# Designing a nanobody against the RQC P-site tRNA stabilizing factor

Target, the Bacillota RQC P-site tRNA stabilizing factor: MRLDKYLKVSRLIKRRTVARQACDGGRIVVNGKLAKASTKVSIDDIIEINFGNKSVKVQVLKIKDTSKKDEAEELFKYL

Starting nanobody, numbered sequentially: EVQLVESGGGLVQPGGSLRLSCAASGFTFSSSIMSWVRQAPGKGLEWVSYIVPGTGNANYADSVKGRFTISRDNSKNTLYLQMNSLRAEDTASYYCARLDLGLLRYSVWGQGTLVTVSS

Every structure here, and every gain, loss or lack of change in binding, is computed rather than measured.

## The CDR3 and CDR2 loops

The starting nanobody has no settled position on the target, so its residues have no assignable contacts. The first mutant combines L99F and L101I in CDR3. These hydrophobic swaps are predicted to be neutral and leave the placement unresolved, so the starting sequence remains the working design.

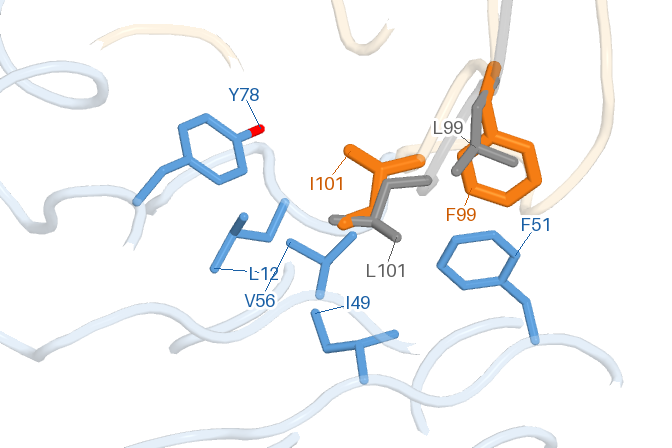
L99F and L101I with target L12, I49, F51 and V56; in close-ups, old side chains are gray, new ones orange and target residues blue. In every panel, a dashed line is a polar contact in that particular model; the text counts only contacts that most of the models share.

T55S removes a methyl group in CDR2, while L103E puts a charge in CDR3. Predicted binding is about the same, still without a defined interface, and neither is kept.

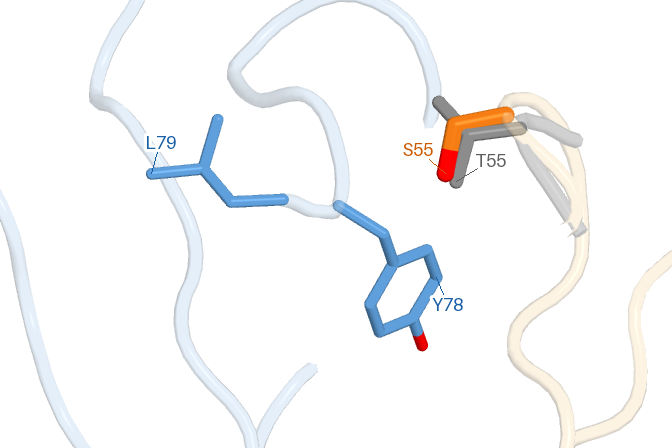
T55S with target Y78 and L79.

D100Y and L101F place neighboring aromatic rings in CDR3. This mutant is predicted to bind worse and is dropped. With no reliable placement, the cause is unclear.

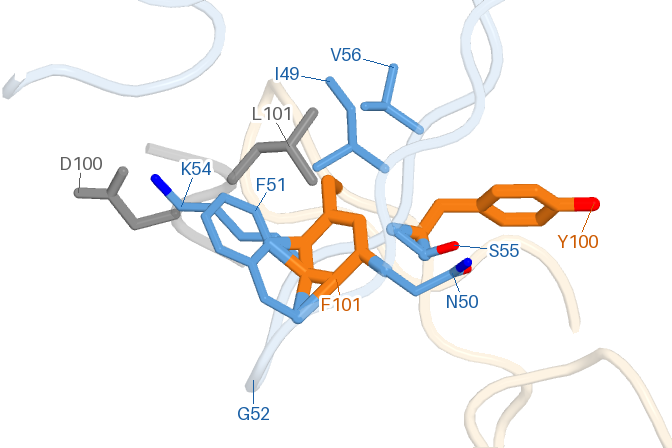
D100Y and L101F with target I49, F51, K54 and V56.

L99W enlarges a CDR3 side chain, and Y106D trades a ring for a carboxylate. Predicted binding hardly changes, the nanobody remains unsettled, and the working design stands.

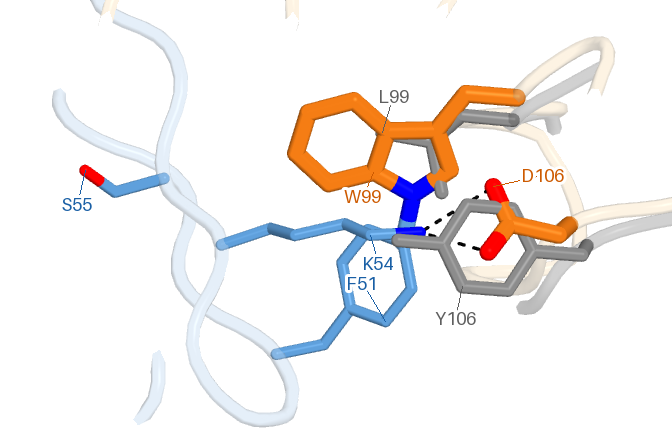
L99W and Y106D with target F51, K54 and S55.

L101M comes with G102F, which gives a flexible glycine position a large ring. The pair is predicted to weaken binding and is discarded. It may restrict the loop, though there are no dependable contacts to judge by.

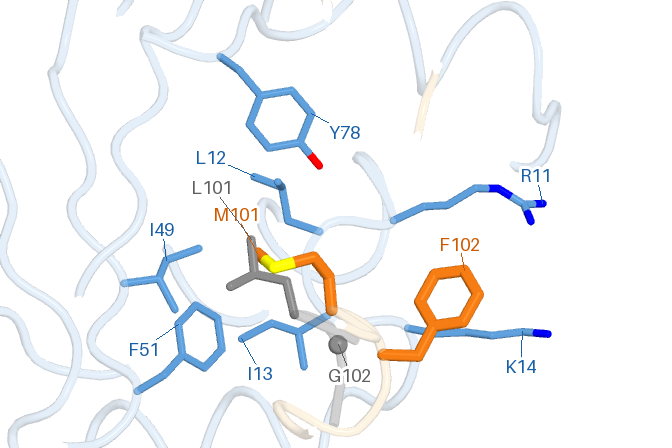
L101M and G102F with target L12, I13, K14 and F51.

Y50H in CDR2 and Y106N in CDR3 replace tyrosines with smaller polar residues. Predicted binding is stronger, and this becomes the working design. The nanobody now has a defined position, with H50 hydrogen bonding to the backbone of target S55 and N106 making no lasting contact. That bond may help, but either mutation could be responsible.

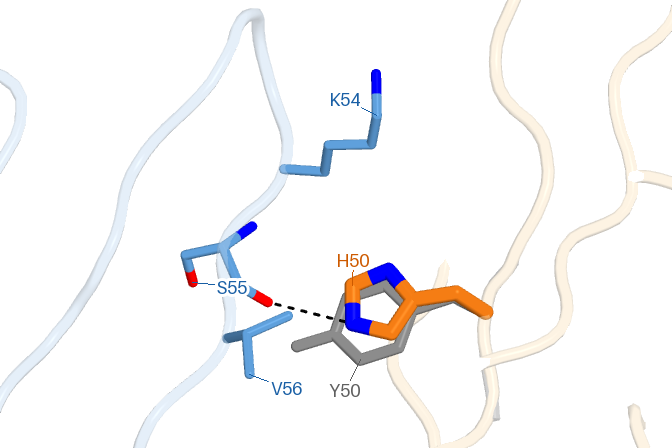
Y50H with target K54, S55 and V56.

## The target's hydrophobic patch and basic loop

L99P and L101P replace leucines in CDR3: L99 rests against target F51, and L101 nestles among target L12, I49, F51 and V56. The mutant is a far poorer predicted binder and is set aside. Its placement dissolves, probably because prolines constrain the backbone and cannot reach into the hydrophobic patch as leucines do.

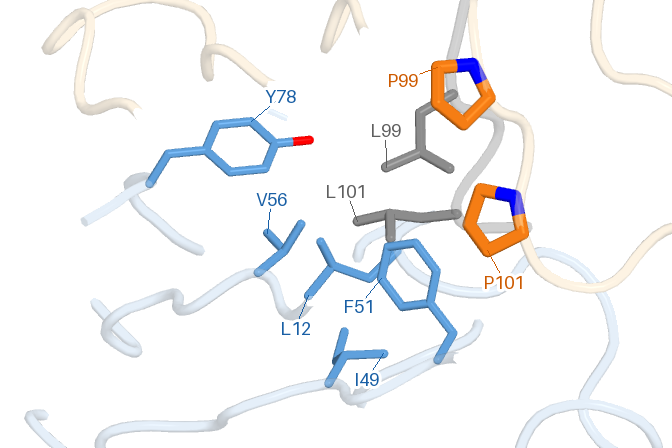
L99P and L101P, laid onto the earlier pose, with target L12, I49, F51 and V56.

S31N in CDR1 and N106D in CDR3 change residues that have no consistent partner on the target. Together they are predicted to strengthen binding greatly, and both are carried forward. N31 hydrogen bonds to target E73, and D106 forms a salt bridge with target R15.

The nanobody also shifts. The backbones of its L101 and G102 now hydrogen bond to target R27, its L103 meets target V18, and G102 gives up a backbone bond to target L12. An acid suits this basic stretch, yet D106 brought no gain alongside L99W, so any benefit seems to depend on context.

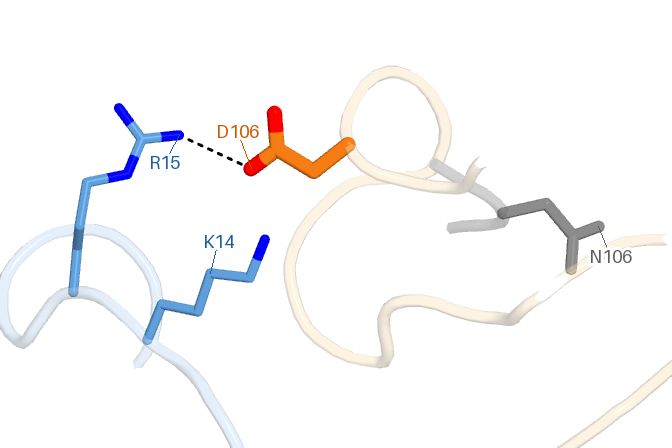
N106D with target K14 and R15, the old binder laid onto the new pose.

G102L and L103T alter the glycine bonded to target R27 and the leucine lying against target V18. Predicted binding is much weaker, with no stable placement, so the working design is unchanged. As with G102F, a side chain may disturb a turn that favors glycine, although threonine also offers less hydrophobic surface at 103.

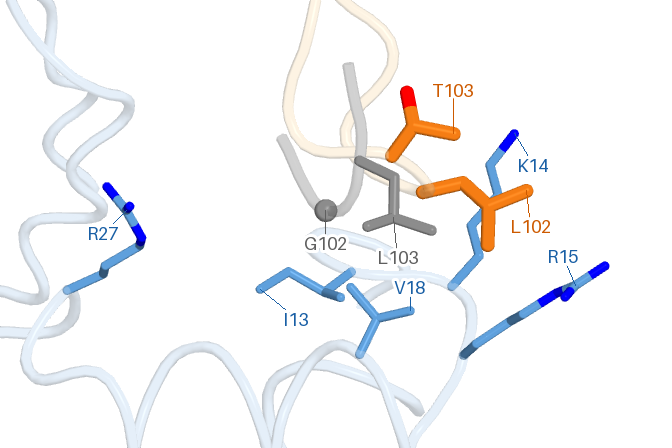
G102L and L103T with target K14, R15, V18 and R27.

L103F enlarges that same leucine beside target V18, while D106S removes the acid paired with target R15. The combination is predicted to be strongly deleterious and is not kept. F103 only grazes target V18, R27 and F51, and S106 finds no regular partner, though the nanobody's L104 now leans on target R27. The lost salt bridge is a plausible cause, as is a poorly fitting ring.

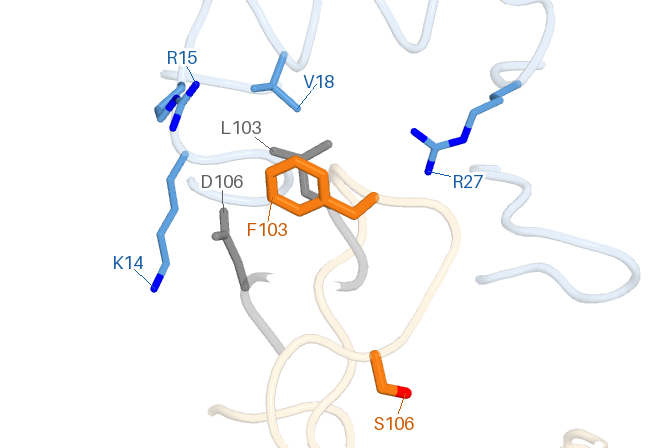
L103F and D106S with target K14, R15, V18 and R27.

L104R changes a leucine with no persistent contact in the working design, and R105Q neutralizes an arginine close to the like charge of target R15. This mutant is predicted to bind far worse and is dropped. Its position becomes uncertain, and the old contacts do not explain the loss. Perhaps the relocated charge is still repelled, or these residues support the loop's shape.

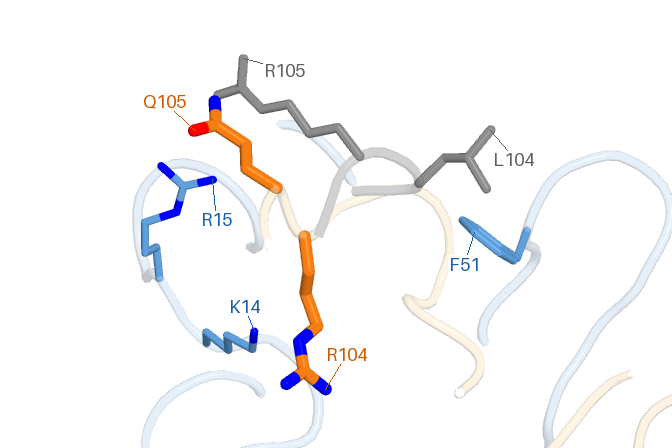
L104R and R105Q, laid onto the earlier pose, with target K14, R15 and F51.

D100G removes an aspartate salt-bridged to target K14. Its companion, L101Y, replaces the leucine that contacts target I49 and V56 and bonds through its backbone to target R27. The pair is predicted to weaken binding sharply and is rejected. No clear placement survives, plausibly because a charge pair is gone and a bulkier, more polar group faces the hydrophobic patch.

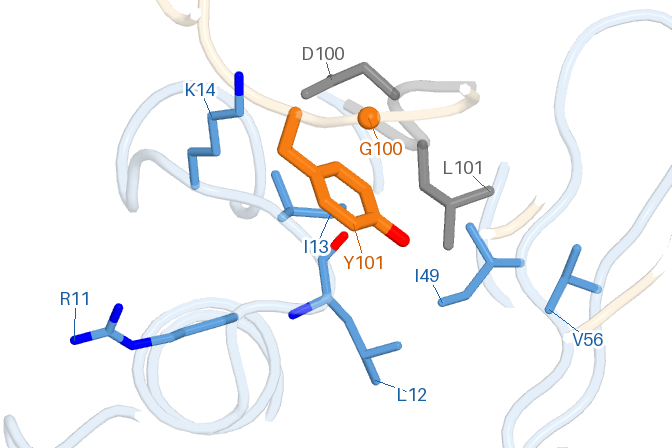
D100G and L101Y, laid onto the earlier pose, with target L12, K14, I49 and V56.

## The surface around target V56 and Y78

I33L reshapes a CDR1 side chain seated against target V56 and Y78, and T55S trims a CDR2 residue that brushes target Y78 and L79. The result is a much better predicted binder and the new working design. L33 keeps the same partners, while the nanobody's S55 just reaches target L79.

Elsewhere in the nanobody, the G26 backbone gains a hydrogen bond to target K69, N59 settles against target K54, and L103 loosens from target V18. Moving the branch point of residue 33 may let the nanobody sit better, but the mutations' effects are not separated.

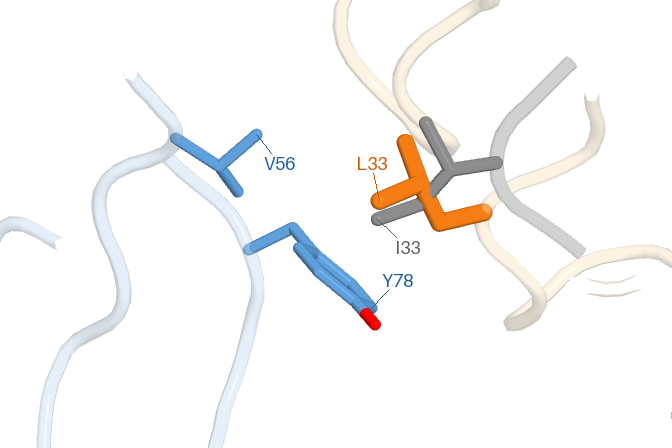
I33L with target V56 and Y78.

N31D charges an asparagine that now only skims target Y78, and L33I restores isoleucine against target V56 and Y78. Predicted binding is far weaker, so N31 and L33 stay. I33 keeps those partners, but D31 lies near target E73, where repulsion is likely.

The nanobody's G26, T28 and N59 lose their contacts with target K69, E73 and K54, respectively. Regaining the H50 bond to target S55 and the D100 bridge to target K14 evidently does not compensate. Both the acid and the isoleucine may contribute.

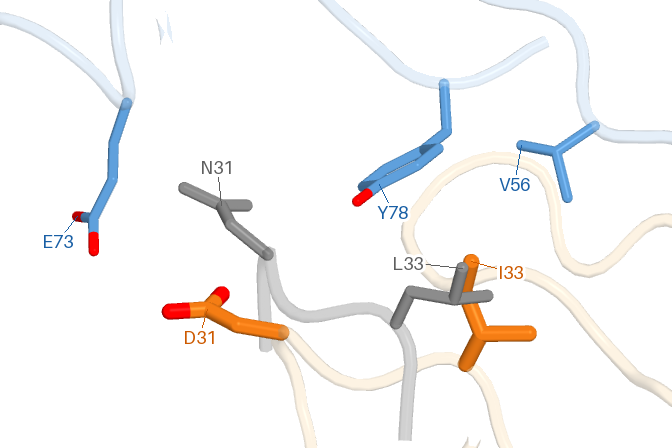
N31D and L33I with target V56, E73 and Y78.

## The CDR2 and CDR3 flanks

H50D and L103Y change lightly engaged residues, the histidine near target K54 and V56 and the leucine near target R15 and V18. The mutant is predicted to bind much worse and is discarded. It has no dependable placement, which such faint contacts hardly explain. A carboxylate may be costly beside target V56, or a ring at 103 may again fit badly.

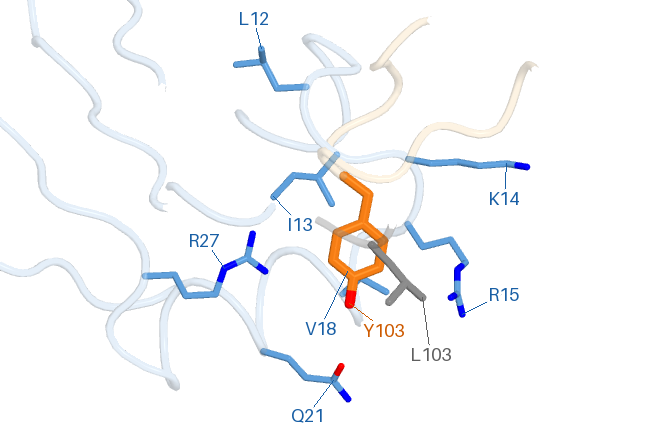
L103Y, laid onto the earlier pose, with target R15, V18 and R27.

H50Y and S55T restore the original CDR2 residues, at positions in slight contact with target K54 and V56, and with target L79, respectively. The change is predicted to be neutral, and the working design is retained. Y50 lies more fully against target K54 and V56 and hydrogen bonds to the backbone of target S55. The nanobody's T55 still grazes target L79, and its G26 loses the bond to target K69. These effects may cancel, but histidine at 50 and serine at 55 appear dispensable by now.

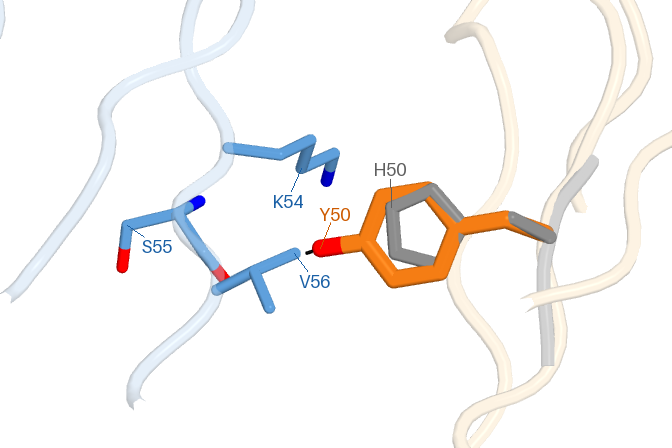
H50Y with target K54, S55 and V56.

## The whole interface

The best design carries S31N, I33L, Y50H, T55S and Y106D, and is predicted to bind far better than the start, with a well-defined interface: EVQLVESGGGLVQPGGSLRLSCAASGFTFSNSLMSWVRQAPGKGLEWVSHIVPGSGNANYADSVKGRFTISRDNSKNTLYLQMNSLRAEDTASYYCARLDLGLLRDSVWGQGTLVTVSS

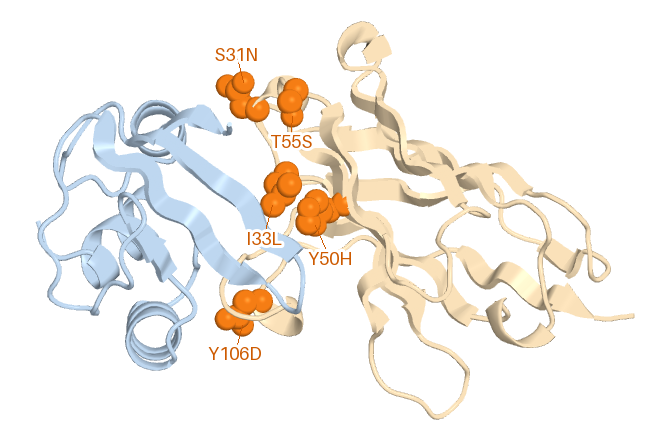
The final complex, with the target pale blue, the nanobody pale orange and side chains that differ from the start as orange spheres.

The predictions favor a hydrophobic center with leucines at nanobody positions 33, 99 and 101. L33 covers target V56 and Y78, L99 meets target F51, and L101 contacts target I49 and V56. The nanobody's W47, P53 and N59 extend this surface over target F51, Y78 and K54.

Around that center, they favor acids facing the target's basic loop: D106 pairs with target R15, and D100 bonds to the backbone of target K14. The backbone of L101 and G102 engages target R27, and L101 also bonds to target L12. Near target K69 and E73, neutral hydrogen-bonding groups suit CDR1, supplied by the G26 backbone and T28. Position 50 accepts histidine or tyrosine, and 55 serine or threonine.

Because mutations came in pairs, the warnings are inferences. The predictions argue against prolines at nanobody positions 99 and 101, rings at 101 or 103, bulk at 102, arginine at 104 with glutamine at 105, acids at 31 or 50, and removing the aspartates at 100 and 106.